# Mutating a nanobody against a bacterial nucleoside phosphorylase

The target is a bacterial pyrimidine/purine nucleoside phosphorylase, an enzyme that cleaves nucleosides. The site spans several strands and neighbouring loops, mixing hydrophobic side chains with charged ones.

Target sequence: MAERIQGVDVAMLGNIYLDGKVQSRSVFFADGSRKTLGVMLPGEYFFDVGDREVMEITAGAFEVQLPGETAWKPFPAGTSFELPPNTKYGIRCAEISQYLCSYYK

Starting nanobody: DVQLVESGGGLVQPGGSLRLSCAASGRTSRINVMGWFRQAPGKEREFVVAIDRDGSTKDAVSLEGRFTISRDNAKNTVYLQINSLRPEDTAVYYCASDPNVDEGAYYSRQLWDYWGQGTLVTVSS

Structure prediction before any mutation:
């Protein structure tokens, strides 16, 4: 994982969810694509997926209940997973953890 | 705090069109993203379409562009135009608003702060 994303616009307003337990910052690339840099406090969360996503874990570690699965699979920093469009997933962490989410139409 | 009131629901025939309205009032600083969800009988509330304060829109991929949102910021009102109505569009349609939700989070209904009471749309022959 690169230490920096270069040449992007950064949204001034952060995305604050669940009383601050999940936070992210949107970044916009010249080609019009968007990614979010996120932080999750310790907890267990369930989200709905619209467009296909790729989650790259940048710090800490997550366990993920992938769409259609009942088991929680580990994803430490340096790993990634894909979320198909129009699905649901669970994600949890025992320590503050971070990710980069990419969205694909 | 923020109050959302939907109107315009009713009974329509398949192939018809309907326009819903949602007027927002209260704390203007918390009225940033506005959008629509729907809940069909026996189903979960699902994302339909949203528009931010700048006019950027996102609709659910499965709806094939039949749902168009527009916004009048001076009136704090959004409109949902539904075209080519099908029986599966029968649902209670809910207006929602949030100061912080990002496009990637629009689908997660639990991440939206404010909700209207809903307006029923029935599509039947």
């Amino acid at each position: 994982m690169a230490e920096r994303i270069q040449g992007v616009d950064v949204a001034m307003l952060g995305n604050i969810y669940l009383d601050g337990k999940v936070q992210s910052r949107s970044v916009f690339f010249a080609d019009g694509s968007r990614k979010t840099l996120g932080v999750m406090l310790p907890g267990e969360y369930f989200f709905d997926v619209g467009d296909r996503e790729v989650m790259e874990i940048t710090a800490g570690a997550f366990e993920v209940q992938l769409p259609g699965e009942t088991a929680w699979k580990p994803f430490p920093a340096g790993t990634s997973f894909e979320l198909p469009p129009n699905t649901k997933y669970g994600i949890r962490c025992a320590e503050i953890s971070q990710y980069l989410c990419s969205y694909y139409k | 705090d923020v109050q959302l009131v939907e109107s315009g629901g009713g009974l329509v025939q398949p192939g018809g069109s309907l326009r819903l309205s949602c007027a927002a009032s209260g704390r203007t600083s918390r009225i940033n993203v506005m959008g629509w969800f729907r809940q069909a009988p026996g189903k979960e509330r699902e994302f339909v379409v949203a528009i931010d304060r700048d006019g950027s829109t996102k609709d659910a991929v499965s709806l094939e562009g039949r749902f168009t949102i527009s916004r009048d910021n001076a009136k704090n009102t959004v409109y949902l135009q539904i075209n080519s109505l099908r029986p599966e569009d029968t649902a209670v349609y809910y207006c929602a608003s949030d100061p912080n939700v990002d496009e990637g989070a629009y689908y997660s209904r639990q991440l939206w702060d404010y909700w209207g009471q809903g307006t029923l749309v029935t599509v039947s022959s």

Numbering is sequential along each chain, not by an antibody scheme. The nanobody initially binds mostly through its CDR3 loop. Every structure and binding change here is a computed prediction, not a measurement. Each variant is built on and compared with the best design so far, and its mutations carry forward only where stated.

## 1. Position 111

Q: What does L to W at position 111, in CDR3, do?

A: The predicted effect is strongly negative. L111 rests against the target's Y17, L18 and F47, whereas the variant has no reliable binding mode. This hydrophobic patch probably lacks room for tryptophan.

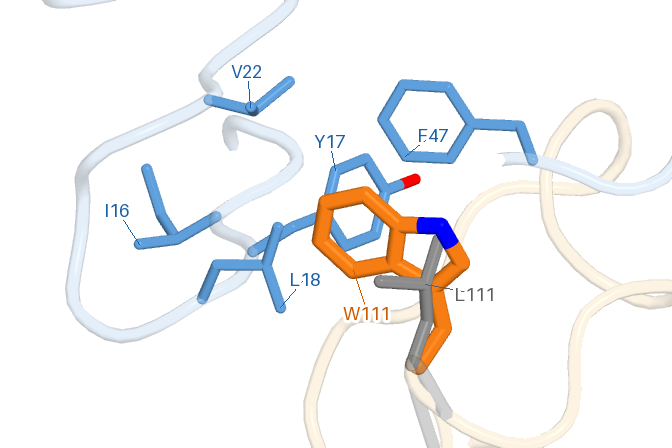
L to W at position 111, overlaid on the earlier pose near Y17, L18 and F47, with the old side chain gray, the new orange and target residues blue. In every panel, a dashed line is a polar contact in that particular model; the discussion ignores those that don't recur across predictions.

## 2. Positions 104 and 105

Q: What about G to L at position 104 with A to Q at position 105, both in CDR3?

A: Predicted affinity is lower. L104, like the glycine, only grazes the target's R34. Q105 lies against the target's Y103, whereas alanine lay against its Y17, and the binder's V101 also leaves Y17. The larger side chains may displace the loop, but neither can be blamed alone.

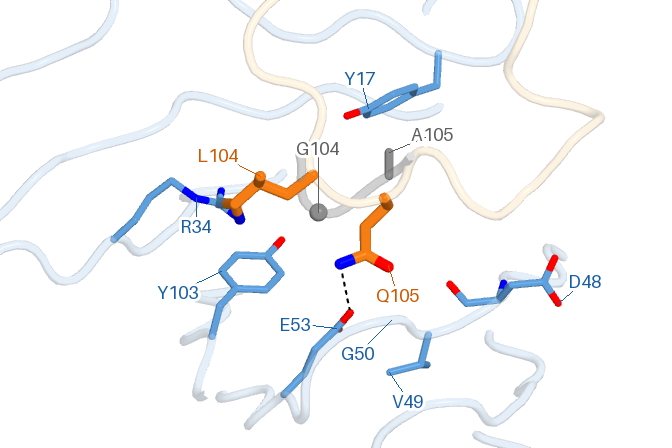
G to L at position 104 and A to Q at position 105, with target Y17, R34 and Y103.

## 3. Position 107

Q: How does Y to S at position 107, in CDR3, fare?

A: Predicted affinity rises, and S107 is kept. Tyrosine lies against the target's D48, V49 and G50, which serine merely brushes. The gain may arise elsewhere: the binder's E103 leaves the like-charged target D51 and forms a salt bridge with R34, while the binder's N100 hydrogen-bonds to the target's G14 backbone.

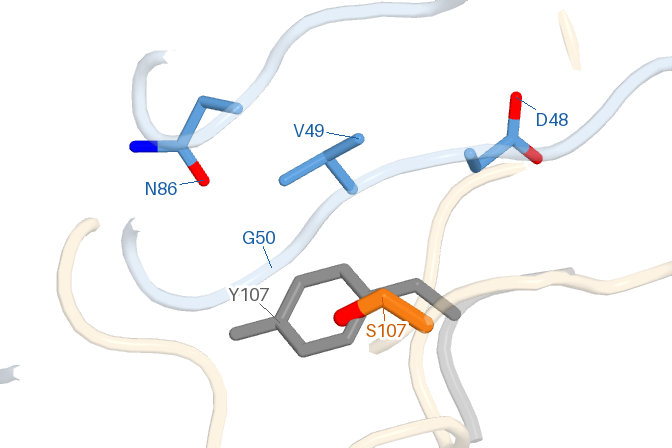
Y to S at position 107, with target D48, V49 and G50.

## 4. Position 104

Q: What follows from G to S at position 104?

A: Predicted affinity falls sharply, and the model cannot place the binder with confidence. G104 hardly meets the target's R34, E53 and Y103, so its value may lie in backbone shapes that glycine adopts most easily.

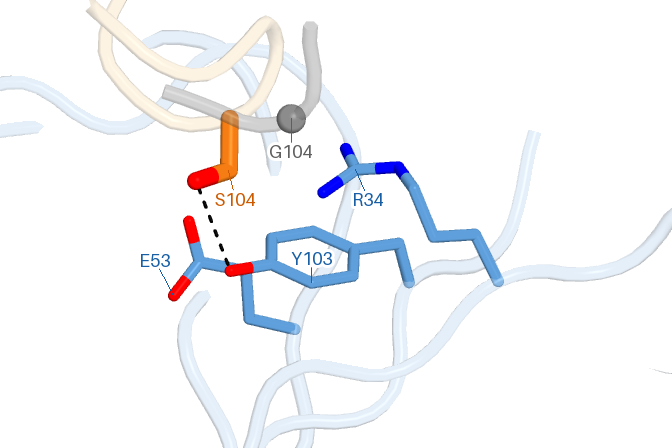
G to S at position 104, with target R34, E53 and Y103.

## 5. Position 105

Q: And A to G at position 105?

A: The predicted effect is strongly negative, with no dependable pose. A105 now only skims the target's Y17 and Y103, so lost contacts explain little. Glycine may loosen this version of the loop.

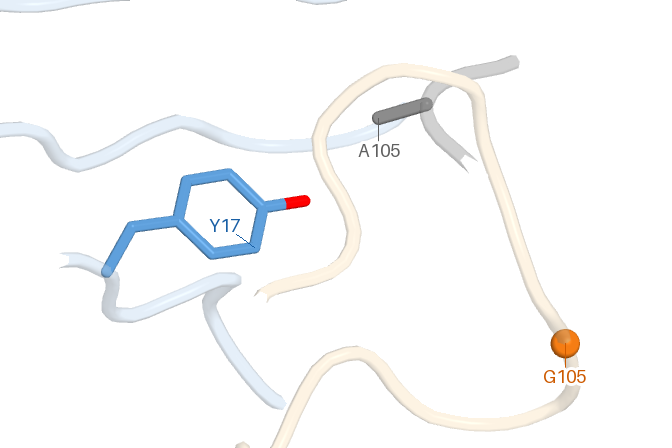
A to G at position 105, overlaid on the earlier pose beside target Y17.

## 6. Position 102

Q: What happens with D to N at position 102, in CDR3?

A: Predicted affinity is much lower, and the pose becomes uncertain. D102 forms a salt bridge with the target's R34, hydrogen-bonds to S26 and, through backbone, to Y17, and touches T36. Asparagine is similar in shape but neutral, suggesting that the charge matters.

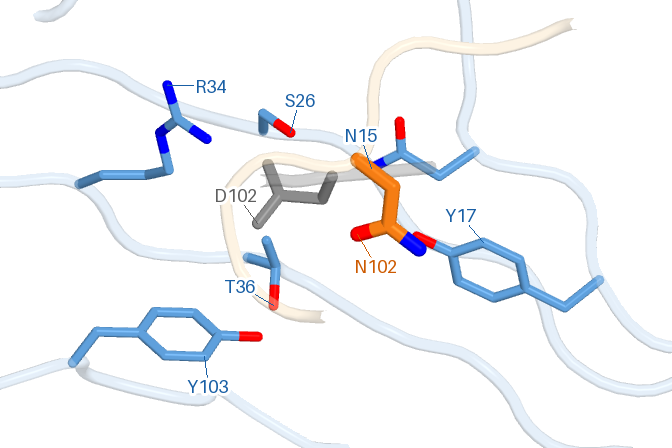
D to N at position 102, overlaid on the earlier pose near target Y17, S26, R34 and T36.

## 7. Position 30

Q: What does R to S at position 30, in CDR1, do?

A: It has a large negative predicted effect and leaves no trustworthy pose. R30 has no consistent contact with the target, so the interface does not explain this.

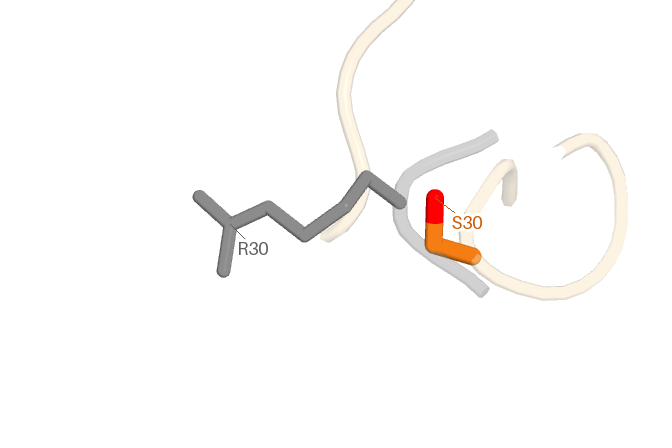
R to S at position 30, with no target residue close enough to draw.

## 8. Position 107

Q: How does S to T at position 107 compare?

A: Predicted affinity drops steeply, and no convincing complex emerges. S107 lightly touches the target's D48, V49 and G50. Threonine keeps the hydroxyl but branches next to the backbone, which may restrict the loop's shape.

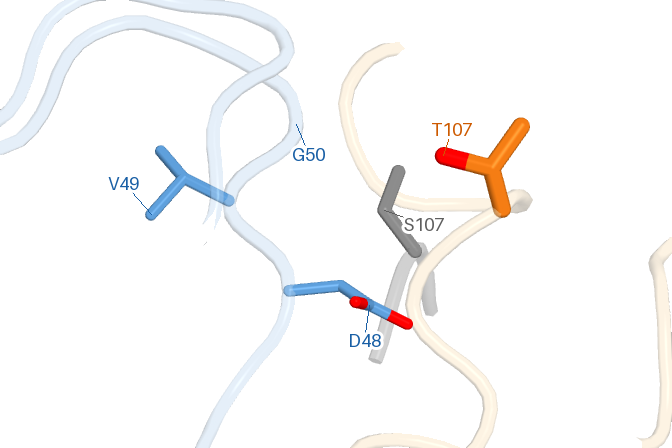
S to T at position 107, with target D48, V49 and G50.

## 9. Position 103

Q: What comes of E to V at position 103, in CDR3?

A: The predicted effect is heavily negative. E103 pairs with the target's R34, whereas valine cannot and only grazes Y17. The binder shifts, and its E44 and K58 lose their salt bridges to the target's K88 and D51. The acid may help anchor the pose.

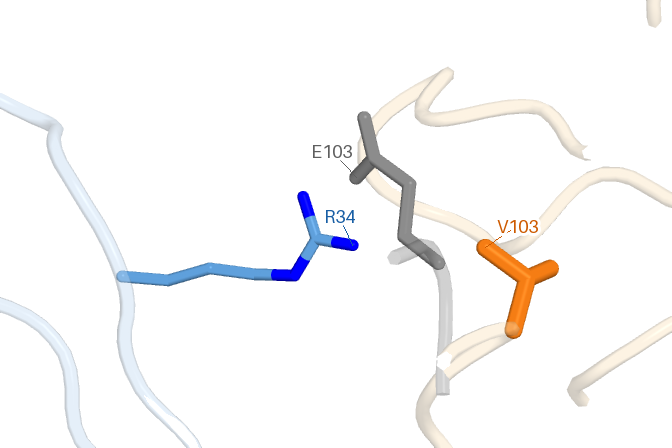
E to V at position 103, with target R34.

## 10. Position 109

Q: What about R to T at position 109, in CDR3?

A: Predicted affinity is far lower, with no settled pose. R109 forms a salt bridge with the target's D48, although it also sits near the like-charged K88. Short, neutral threonine removes both, and the lost attraction probably matters more.

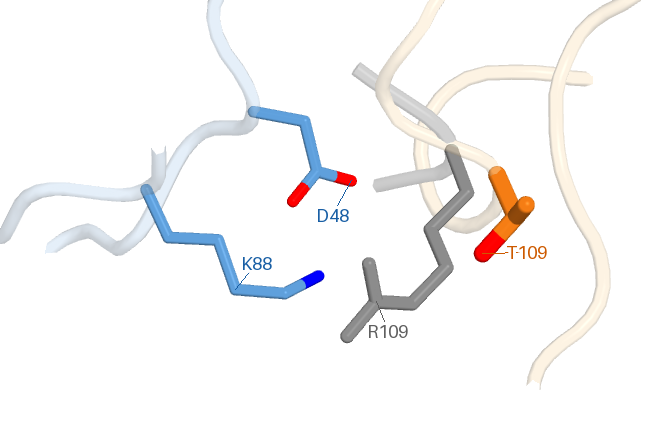
R to T at position 109, with target D48 and K88.

## 11. Position 100

Q: How does N to L at position 100, in CDR3, fare?

A: The predicted effect is sharply negative, and the binder's placement is unreliable. N100 touches the target's L13 and hydrogen-bonds to its G14 backbone. Leucine's side chain cannot hydrogen-bond, a likely drawback beside exposed backbone.

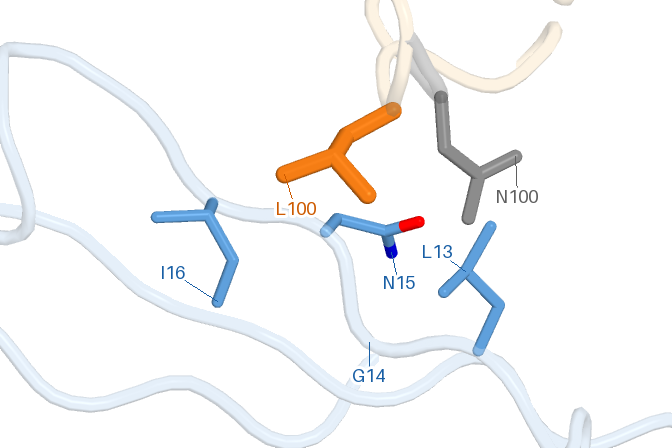
N to L at position 100, overlaid on the earlier pose near target L13 and G14.

## 12. Positions 52 and 105

Q: What does D to N at position 52, in CDR2, do alongside A to G at position 105?

A: Predicted affinity is much lower, without a credible pose. D52 has no lasting target contact, and A105 has only faint ones. G105 alone gives the same outcome, so this says little about N52.

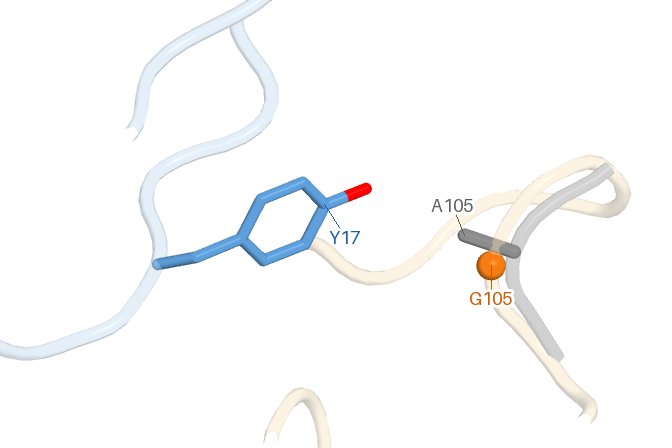
A to G at position 105, overlaid on the earlier pose beside target Y17.

## 13. Positions 98 and 105

Q: What does D to T at position 98, in CDR3, do alongside A to G at position 105?

A: Predicted affinity is higher, and both mutations are kept. Neither D98 nor T98 steadily contacts the target, and G105 just brushes its Y17. The binder's N100 moves from the target's L13 and G14 to lie against N15 and Y17 and hydrogen-bond to the I16 backbone.

Since G105 alone is strongly unfavorable, T98 makes the difference in this pair, perhaps by reshaping the loop. T98 without G105 is untested.

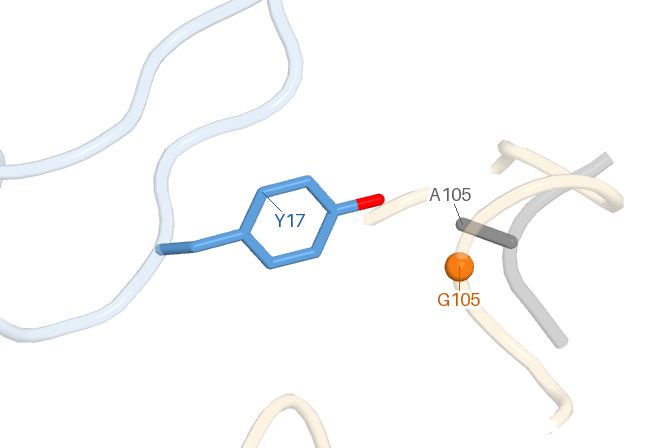
A to G at position 105, with target Y17.

## 14. Position 108

Q: What follows from S to D at position 108, in CDR3?

A: The predicted effect is strongly negative. Both residues touch the target's F47 and hydrogen-bond to its D48 backbone, but aspartate puts a negative charge beside D48's own. Repulsion probably outweighs the gains elsewhere, including a renewed salt bridge from the binder's E103 to the target's R34.

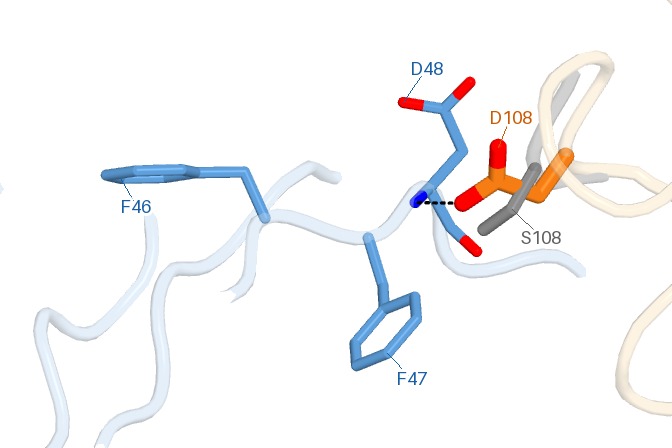
S to D at position 108, with target F46, F47 and D48.

## 15. Position 56

Q: And S to N at position 56, in CDR2?

A: Predicted affinity falls a long way, and the pose is doubtful. S56 makes no regular contact with the target, so contacts offer no explanation.

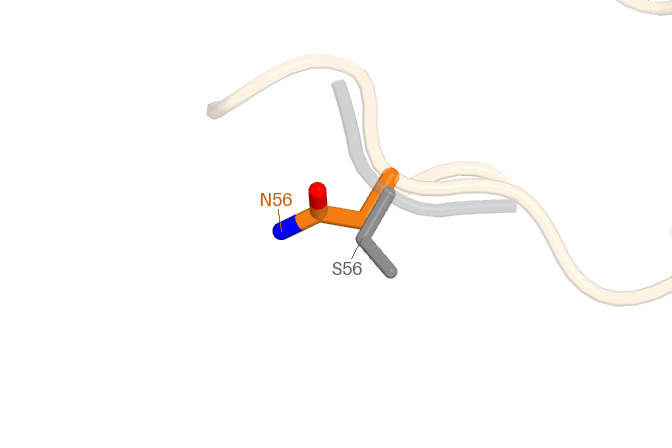
S to N at position 56, with no target residue close enough to draw.

## 16. Position 107

Q: What happens with S to Y at position 107?

A: The predicted effect is positive, and Y107 is kept. Serine rests on the target's D48, while tyrosine also covers G50. The binder's E103 regains its salt bridge with the target's R34, and D102 trades contacts with Y17 for hydrogen bonds to N15 and S26. This reverses variant 3, suggesting that the preferred residue depends on the surrounding loop, now carrying T98 and G105.

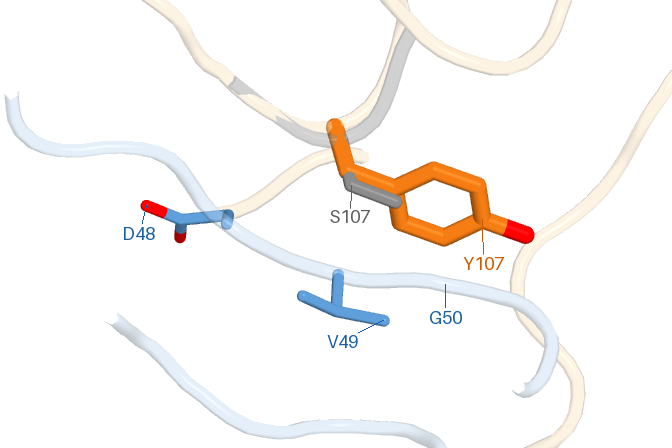
S to Y at position 107, with target D48, V49 and G50.

## 17. Position 107

Q: How does Y to I at position 107 compare?

A: Predicted affinity is far lower. Isoleucine keeps the contact with the target's G50 but loses D48. The binder's E103 loses its salt bridge with R34, although R109 regains one with D48. Like threonine, isoleucine branches next to the backbone, which may suit this position poorly.

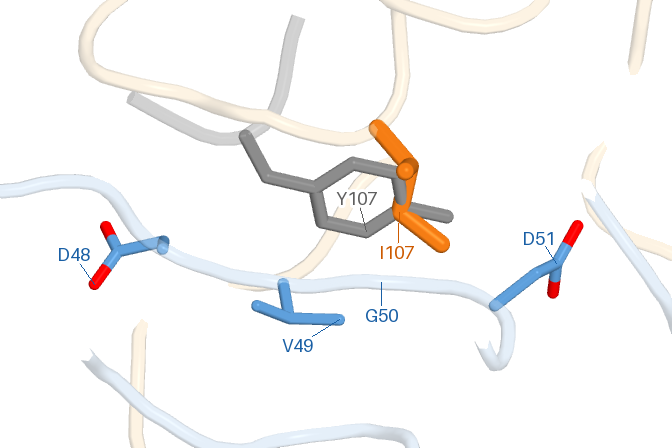
Y to I at position 107, with target D48, V49 and G50.

## What the target favors

Variant 16 is the best overall, with a confidently modelled interface and much higher predicted affinity than the start. It differs only by D to T at position 98 and A to G at position 105.

Final sequence: DVQLVESGGGLVQPGGSLRLSCAASGRTSRINVMGWFRQAPGKEREFVVAIDRDGSTKDAVSLEGRFTISRDNAKNTVYLQINSLRPEDTAVYYCASTPNVDEGGYYSRQLWDYWGQGTLVTVSS

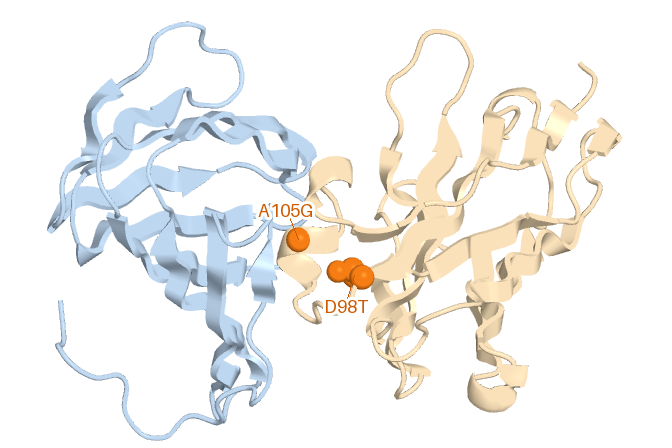
The final complex, with the target pale blue, the binder pale orange and the changed side chains as orange spheres.

The predictions favor an interface carried by CDR3. The binder's acidic D102 and E103 pair with the target's R34, polar N100 bonds to the I16 backbone, and L111 fits against Y17, L18 and F47. Small, neutral S108 and the ring of Y107 suit the target's stretch from F47 to G50. Outside CDR3, the binder's E44 and K58 pair with the target's K88 and D51, though neither position is tested.

The predictions also favor keeping the binder's G104 and R109, and using G105 together with T98. They disfavor neutralizing positions 102 or 103, leucine at 100, threonine or isoleucine at 107, an acid at 108 and tryptophan at 111. Even R30 and S56, which lack steady target contacts, are not predicted to be safe to change.